# Tuning a nanobody against a bacterial EVE domain

The target is a bacterial EVE domain-containing protein, and the sequence used here may be just one domain of it. The nanobody (VHH) sits on a site made mostly of loops, where acidic, basic and aromatic side chains lie close together.

Target sequence: MNYWLFKSEPDAWSWDQQKAKGAVGEEWDGIRNYQARNNMRKMQLGDQGFFYHSNKGLEIVGIVEVCALSHPDSTTDDERWDCVDIKAVKDMPIPVTLKQVKNTPELAEMALVKSMRLSVQPVTEKEWKLVCKMGGL

Starting nanobody: EVQLVESGGGLVQAGGSLRLSCAASGFTVSLFIIYWYRQAPGKQRVVVASISSDGSTYYSNSVKGRFTISRDNAKNTVYLQMNSLKPEDTAVYYCARPPKGYDGGVLHWGQGTQVTVSS

In silico complex, binder last:
């Protein structure tokens, strides 16, 4: 079981819109960063992730699950670019803010802190468990 | 396949009106923010209007009060009503949809439609 974090601007694609896709899920399309693309290529069905609102939110608001493995991105003919599909699993009962993460020493090495420009990131199991606890899970 | 197709451009006299259409396929337009951009000759593309999934709208100062963005969910189409057109509005107009994970992602563009406003 691997753990991930997906960043999205709430004005572009919000947690509410992700939830509206239900069990069908949504292609995580439009990614043009090689590191994020490589992270998606490592994902397995059933891997879990945080849904993070960037820009205007700056908080983890939900839990998602990988429901389709890496496949060609439907927004381009360029074969370099992939997406995965993710589906909403549950709300984070208490949103976990970037400020809270930055103020937590055990999370100092989390990619959310260290790689702020990366929109699809790995999360360690220890980081996953702590952030879930902070969010009331 | 995700596509955006603009139409409705043309030649119009100053003070006239045009209605642009952005027909979307391969995704549900009402679930995304949709932008209208324009690109004048030799210039960068700039945003002129947007409509968010909740229906909230934005207009640049150069078009506010003259342009109206709207959405028809049944037709999966976004419109730009352009009134009181000026020669400065001459440009190719594009609609666009954002990526997931915008850091390093690119907007998905249509092919554009030419608007020419004569004096």
């Amino acid at each position: 079981m691997n753990y991930w974090l997906f960043k999205s601007e709430p004005d572009a694609w919000s947690w509410d819109q992700q939830k509206a896709k239900g069990a069908v899920g949504e292609e995580w399309d439009g990614i043009r960063n090689y590191q994020a693309r490589n992270n998606m290529r490592k994902m397995q069905l059933g891997d879990q992730g945080f849904f993070y609102h960037s820009n205007k939110g700056l908080e983890i608001v939900g839990i998602v699950e990988v429901c389709a493995l890496s496949h060609p991105d439907s927004t381009t003919d360029d074969e370099r670019w992939d997406c995965v599909d993710i589906k909403a699993v549950k709300d984070m009962p208490i949103p976990v803010t970037l400020k809270q993460v930055k103020n937590t020493p055990e999370l100092a090495e989390m990619a959310l802190v260290k790689s702020m420009r990366l929109s699809v990131q790995p999360v360690t199991e220890k980081e996953w468990k702590l952030v879930c606890k902070m969010g009331g899970l | 396949e995700v596509q955006l197709v603009e139409s409705g451009g043309g030649l119009v006299q100053a003070g006239g009106s045009l209605r642009l259409s952005c027909a979307a396929s391969g995704f549900t337009v009402s679930l995304f923010i949709i932008y209208w951009y324009r690109q004048a000759p030799g210039k960068q593309r700039v945003v002129v209007a947007s409509i968010s999934s909740d229906g909230s709208t934005y207009y640049s100062n150069s078009v506010k009060g003259r342009f109206t963005i709207s959405r028809d969910n049944a037709k999966n189409t976004v419109y730009l009503q352009m009134n009181s057109l000026k020669p400065e509005d001459t440009a190719v107009y594009y609609c666009a949809r954002p990526p997931k994970g915008y850091d390093g992602g690119v907007l998905h563009w249509g092919q554009g439609t030419q608007v020419t406003v004569s004096s």

Structures and binding changes alike come from a prediction model, not from lab measurements. Residues are numbered sequentially along each chain, with no antibody scheme.

In the starting pose, the nanobody's CDR1 lies against target D11, A12, W13 and K21, and CDR2 touches target Q17. CDR3 follows target residues 26 to 32 and reaches target L118 and S119, while binder V2 and H108 rest near target T75. This design is the first lead, and each trial applies one or two swaps to the current lead and is compared with it.

## Trial 1: P99->L/K100->W

The CDR3 pair P99->L/K100->W scores far below the current lead. Binder P99 rests on target G30, while binder K100 lies against target W13 and W28 and forms salt bridges with E26 and D29. Lysine suits such a spot, offering a hydrocarbon stem to the rings and a positive tip to the acids. Losing that charge is a plausible cause, but the variant has no reliable pose and the swaps are tested together.

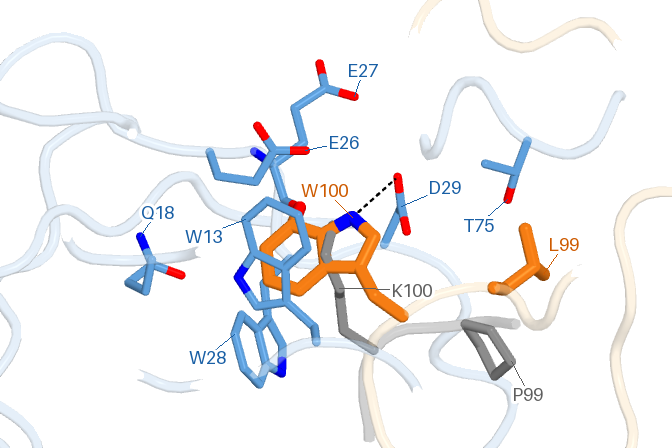
P99->L/K100->W near target W13, E26, W28 and D29, with old side chains in gray, new ones in orange and target residues in blue. These views use one predicted model apiece and draw its polar contacts as dashes; some don't hold up in repeat predictions, and the text doesn't count them.

## Trial 2: I33->P/P98->E

The calculation strongly disfavors I33->P/P98->E. In the lead, binder I33 in CDR1 touches target D11 and A12, and binder P98 in CDR3 also meets A12. The model cannot place the variant with confidence. Proline may distort CDR1, or glutamate may be repelled by the acidic target loop.

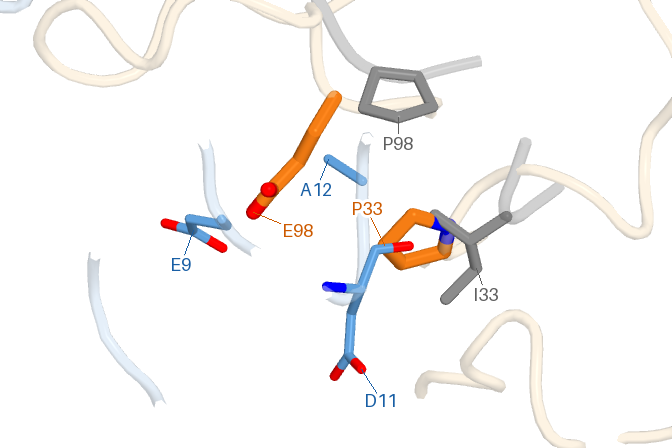
I33->P/P98->E beside target E9, D11 and A12.

## Trial 3: R97->N

R97->N makes the nanobody much less likely to bind, by the model. Binder R97, at the base of CDR3, forms a salt bridge with target D29, which the shorter, neutral asparagine cannot reproduce. No dependable pose emerges, so the cost could lie in the lost charge or in arginine's support of the loop.

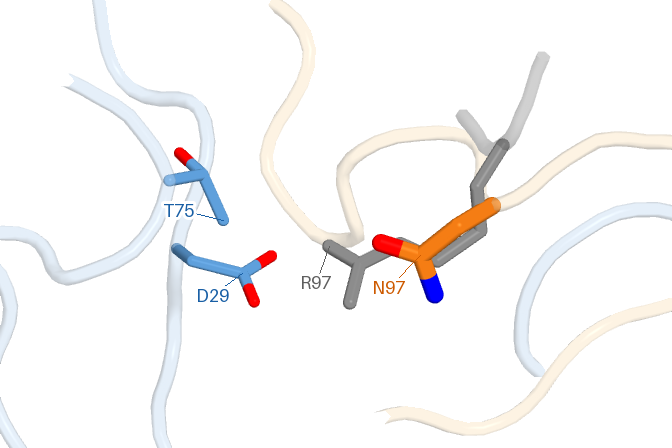
R97->N with target D29 and T75.

## Trial 4: Y102->N/D103->S

Y102->N/D103->S is computed to be highly unfavorable. In the lead's CDR3, Y102 leans on target E9, while D103 touches target L118 and hydrogen bonds to the side chain and backbone of target S119. Both replacements are smaller and may fall short of these partners, although the variant's placement is too uncertain to tell.

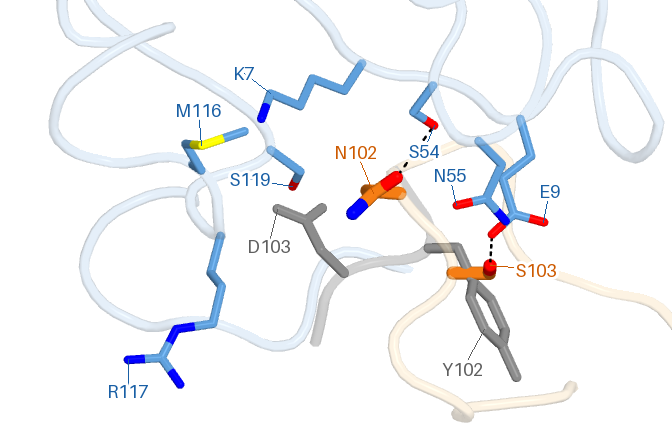
Y102->N/D103->S among target K7, E9, R117 and S119.

## Trial 5: R97->T/P99->K

With R97->T/P99->K, the design scores far below the current lead. The swaps remove the arginine that pairs with target D29 and the proline over target G30, and the model settles on no clear pose. A positive charge two positions along apparently cannot stand in for the original arrangement, though either swap could be responsible.

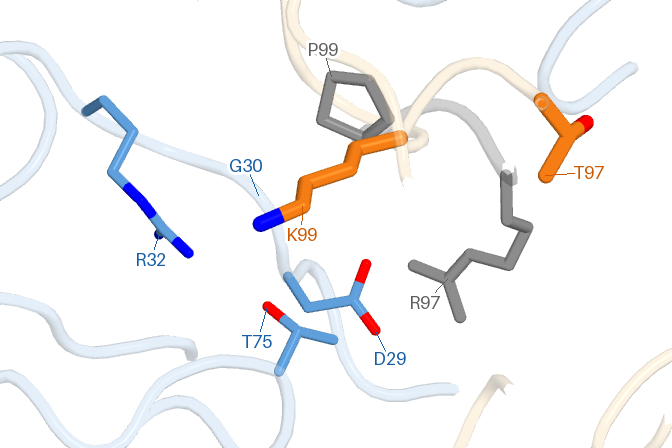
R97->T/P99->K near target D29, G30, R32 and T75.

## Trial 6: P99->T

P99->T scores about level with the current lead and is not kept. Threonine retains the contact with target G30 and adds one with D29. The pose shifts, giving binder I33 and S53 hydrogen bonds to target D11, while binder L31 leaves target W13 and binder R97 loses its salt bridge.

Gains and losses seem to cancel. The salt bridge is dispensable in this pose, which suggests that its loss may not fully explain trial 3.

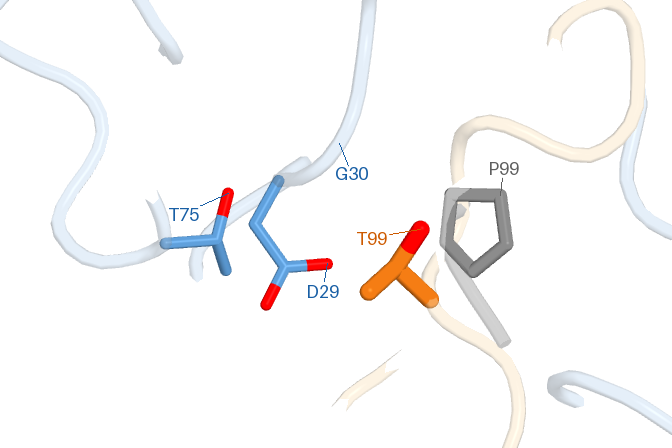
P99->T beside target D29, G30 and T75.

## Trial 7: I33->L/G104->D

The calculation favors I33->L/G104->D, and this variant becomes the current lead. Leucine touches target D11 and A12, as isoleucine does. In CDR3, where G104 only grazes target R32, D104 makes a backbone hydrogen bond with it, lies against target N33 and hydrogen bonds to the side chain and backbone of target S119. Binder D103 gives up its hold on target L118 and S119, and binder V106 gains a backbone hydrogen bond with target G30.

A carboxylate is a good acceptor for hydroxyl and amide groups, and position 104 may present it to target S119 better than position 103 does. The contact changes center on this aspartate, but neither swap is tested alone, so the credit belongs to the pair.

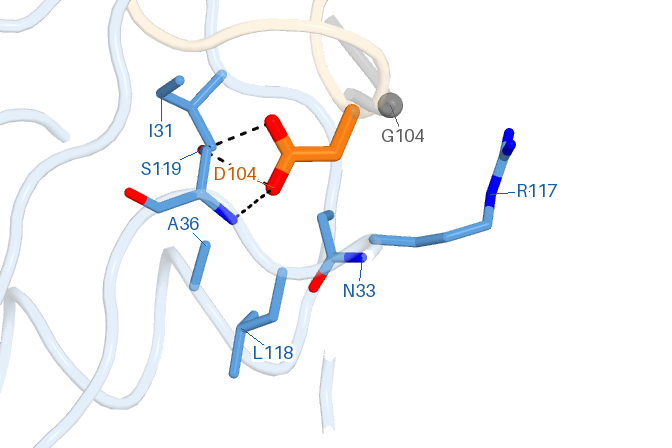
G104->D among target N33, L118 and S119.

## Trial 8: G105->I

G105->I is strongly disfavored by the calculation. Binder G105 in CDR3 only brushes target G30, I31 and R32, and the variant yields no trustworthy pose. Light contact need not mean spare room. The glycine's neighbors both hydrogen bond to the target's backbone, and a branched side chain between them may pry the chains apart.

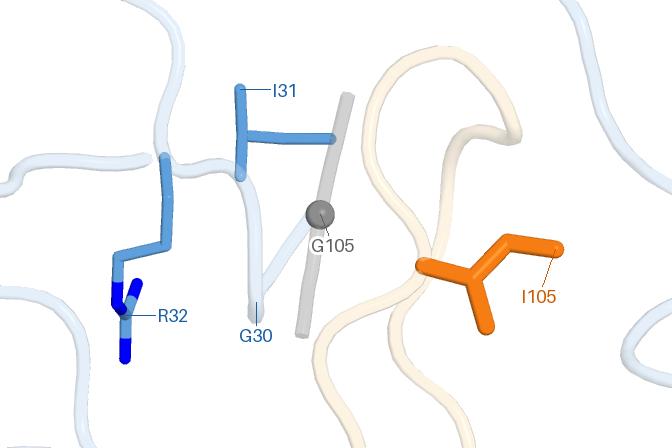
G105->I, with the variant laid onto the earlier design's pose, beside target G30, I31 and R32.

## Trial 9: S53->A

S53->A scores above the current lead and is carried forward. Binder S53 in CDR2 touches target Q17 and hydrogen bonds to it. Alanine keeps the contact without the bond, and binder L31 now reaches Q17 as well. A surface hydrogen bond competes with water and may be worth little, so closer nonpolar contact could outweigh it.

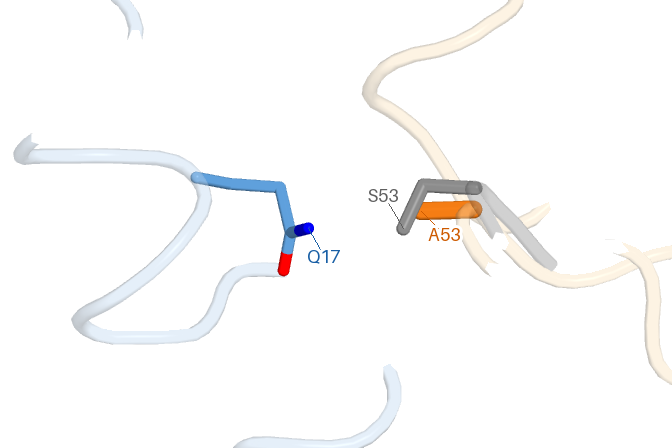
S53->A next to target Q17.

## Trial 10: L33->W/G101->Q

By the model, L33->W/G101->Q is much less likely to bind than the current lead. Binder W33 hydrogen bonds to the backbone of target D11 but loses contact with A12. In CDR3, G101 skims target K7, W28, I31 and S119, whereas Q101 presses on S119 and hydrogen bonds to target S54. These added bonds do not explain the drop. One or both larger side chains may simply fit poorly.

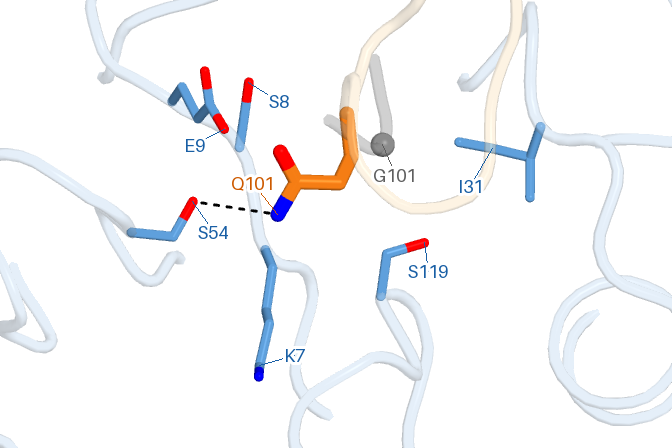
G101->Q among target K7, I31, S54 and S119.

## Trial 11: K100->Y

K100->Y is computed to be very unfavorable. Tyrosine could in principle lie against target W13 and W28, but it cannot replace the lysine's salt bridges to target E26 and D29, and the model finds no convincing placement. Unlike trial 1, this isolates position 100, with lost charge and added bulk both possible causes.

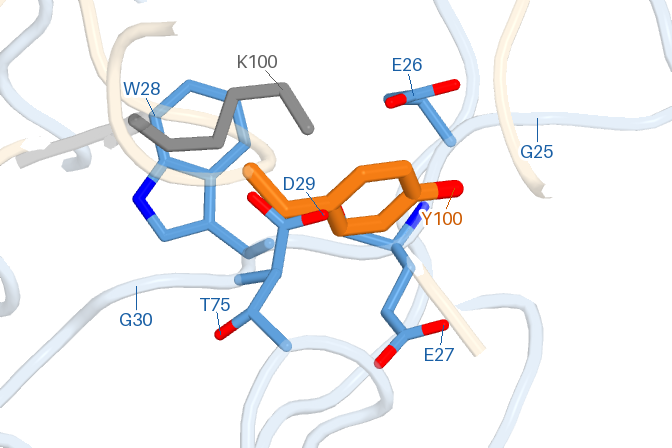
K100->Y, with the variant laid onto the earlier design's pose, near target E26, W28 and D29.

## Trial 12: G101->V

G101->V scores far below the current lead. The glycine sits lightly against target K7, W28, I31 and S119, and with valine the pose becomes uncertain. Together with trial 10, this suggests that the position lacks room for a large side chain or needs backbone angles that glycine adopts most easily.

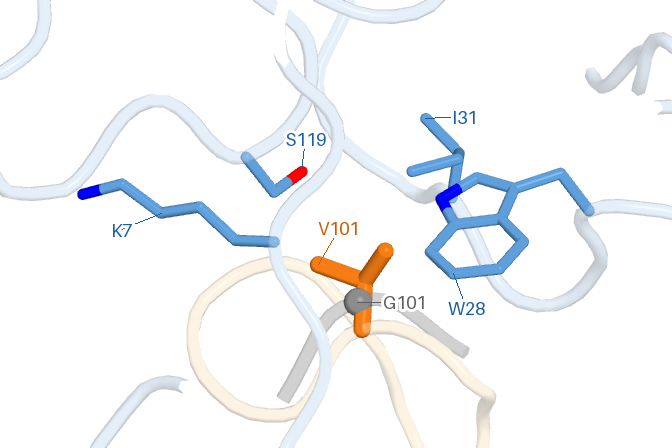
G101->V amid target K7, W28, I31 and S119.

## Trial 13: K100->T

The calculation heavily disfavors K100->T. Threonine still touches target W13 and W28 and hydrogen bonds with target E27 and D29, but the salt bridges are gone. Along the loop, binder G101 and Y102 gain backbone hydrogen bonds, while binder D104 loses its bonds to the backbone of target R32 and S119. Since a small neutral residue fares badly here, as the aromatic ones do, the missing positive charge is the likeliest common cause.

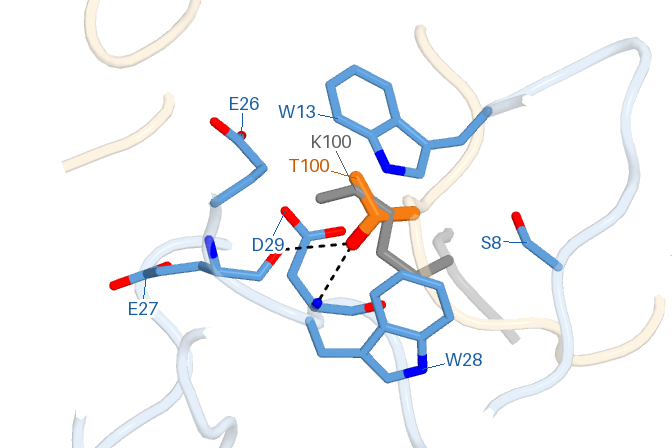
K100->T with target W13, E26, E27, W28 and D29.

## Trial 14: L33->A/D103->E

L33->A/D103->E is computed to be roughly neutral, and the current lead stays. Alanine hardly reaches target D11 and A12. Binder D103 only grazes target M116 and R117, whereas the longer E103 lies against the basic target residues K7 and R117 and hydrogen bonds to target S54. Binder L31 also picks up target K21. A gain in CDR3 may offset a loss at position 33, or both swaps may matter little.

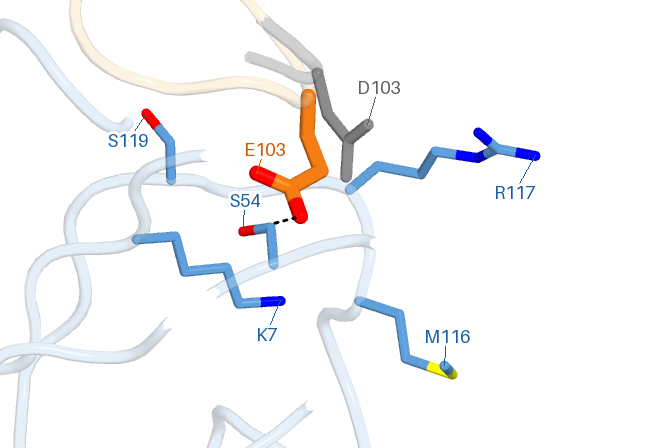
D103->E near target K7, S54, M116 and R117.

## Trial 15: L33->E

L33->E leaves the nanobody far less likely to bind, by the model. Leucine's contacts with target D11 and A12 give way to a salt bridge with target K21. The pose shifts, separating binder V2 from target S74 and binder L31 from target W13, while binder Y35 and Y37 come into contact. Glutamate is probably unwelcome beside the acidic target D11, and the new salt bridge apparently does not repay the rearrangement.

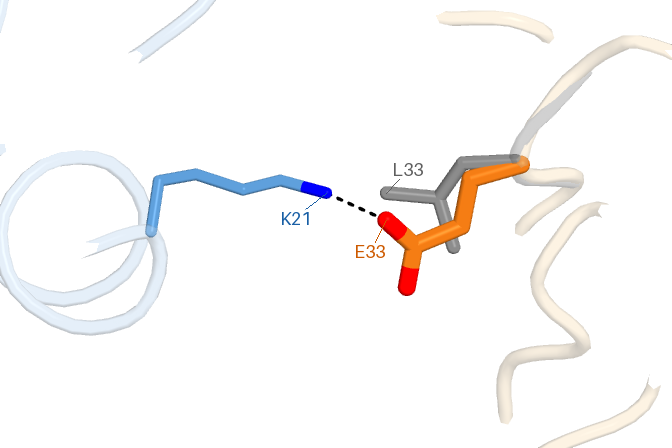
L33->E and target K21, with the old binder laid onto the new pose.

## Trial 16: L31->G/D104->L

L31->G/D104->L scores far below the current lead. Glycine removes the CDR1 side chain that covers target W13 and Q17, and leucine cannot make the aspartate's side-chain hydrogen bonds to target S119. Either loss could matter, and there is no reliable pose to help separate them.

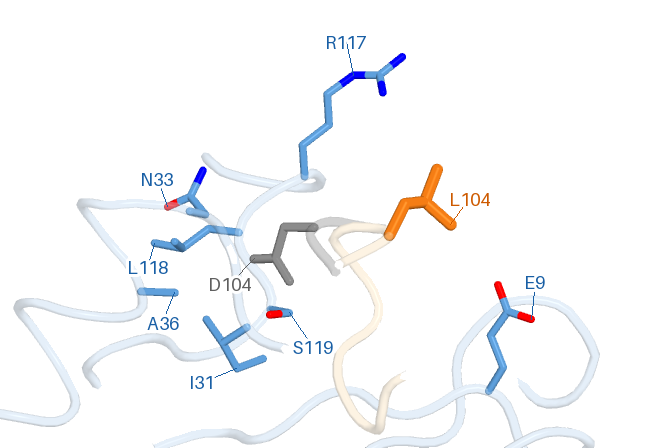
D104->L among target N33, L118 and S119.

## The final design

The best design is the lead from trial 9, carrying I33->L/S53->A/G104->D. It scores far above the starting nanobody, and its interface is predicted with moderate confidence.

Final sequence: EVQLVESGGGLVQAGGSLRLSCAASGFTVSLFLIYWYRQAPGKQRVVVASISADGSTYYSNSVKGRFTISRDNAKNTVYLQMNSLKPEDTAVYYCARPPKGYDDGVLHWGQGTQVTVSS

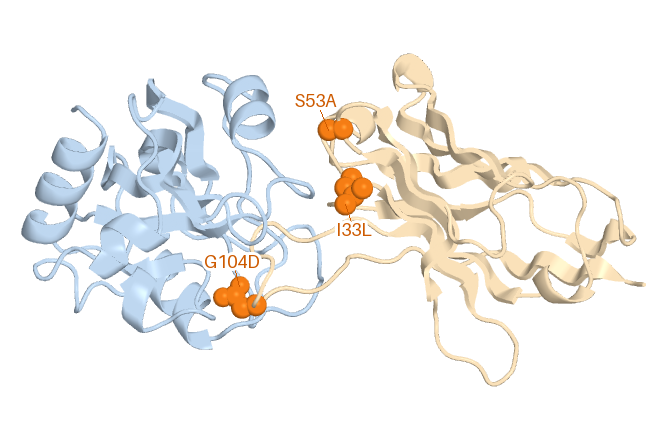
The final complex, with the target in pale blue, the binder in pale orange and the side chains that differ from the start as orange spheres.

## What this target wants from a binder

The predictions favor an interface carried by CDR3. Its clearest requirement is a long, positive side chain at binder position 100, where lysine spans target W13 and W28 and pairs with E26 and D29. Arginine is preferred at binder position 97, also next to target D29. Aspartate at 104, favored together with leucine at 33, supplies hydrogen bonds to target S119. Glycines at 101 and 105 appear to let the loop lie close to the target.

Outside CDR3, the favored design uses modest nonpolar side chains: binder L31 and F32 on target W13, binder L33 on target D11 and A12, and binder A53 on target Q17. There is some latitude for threonine at binder position 99, and for glutamate at 103 combined with alanine at 33.

The predictions argue against neutral replacements for binder R97 or K100, bulky side chains at 101 or 105, and an acid at 33, even when it finds a salt bridge of its own.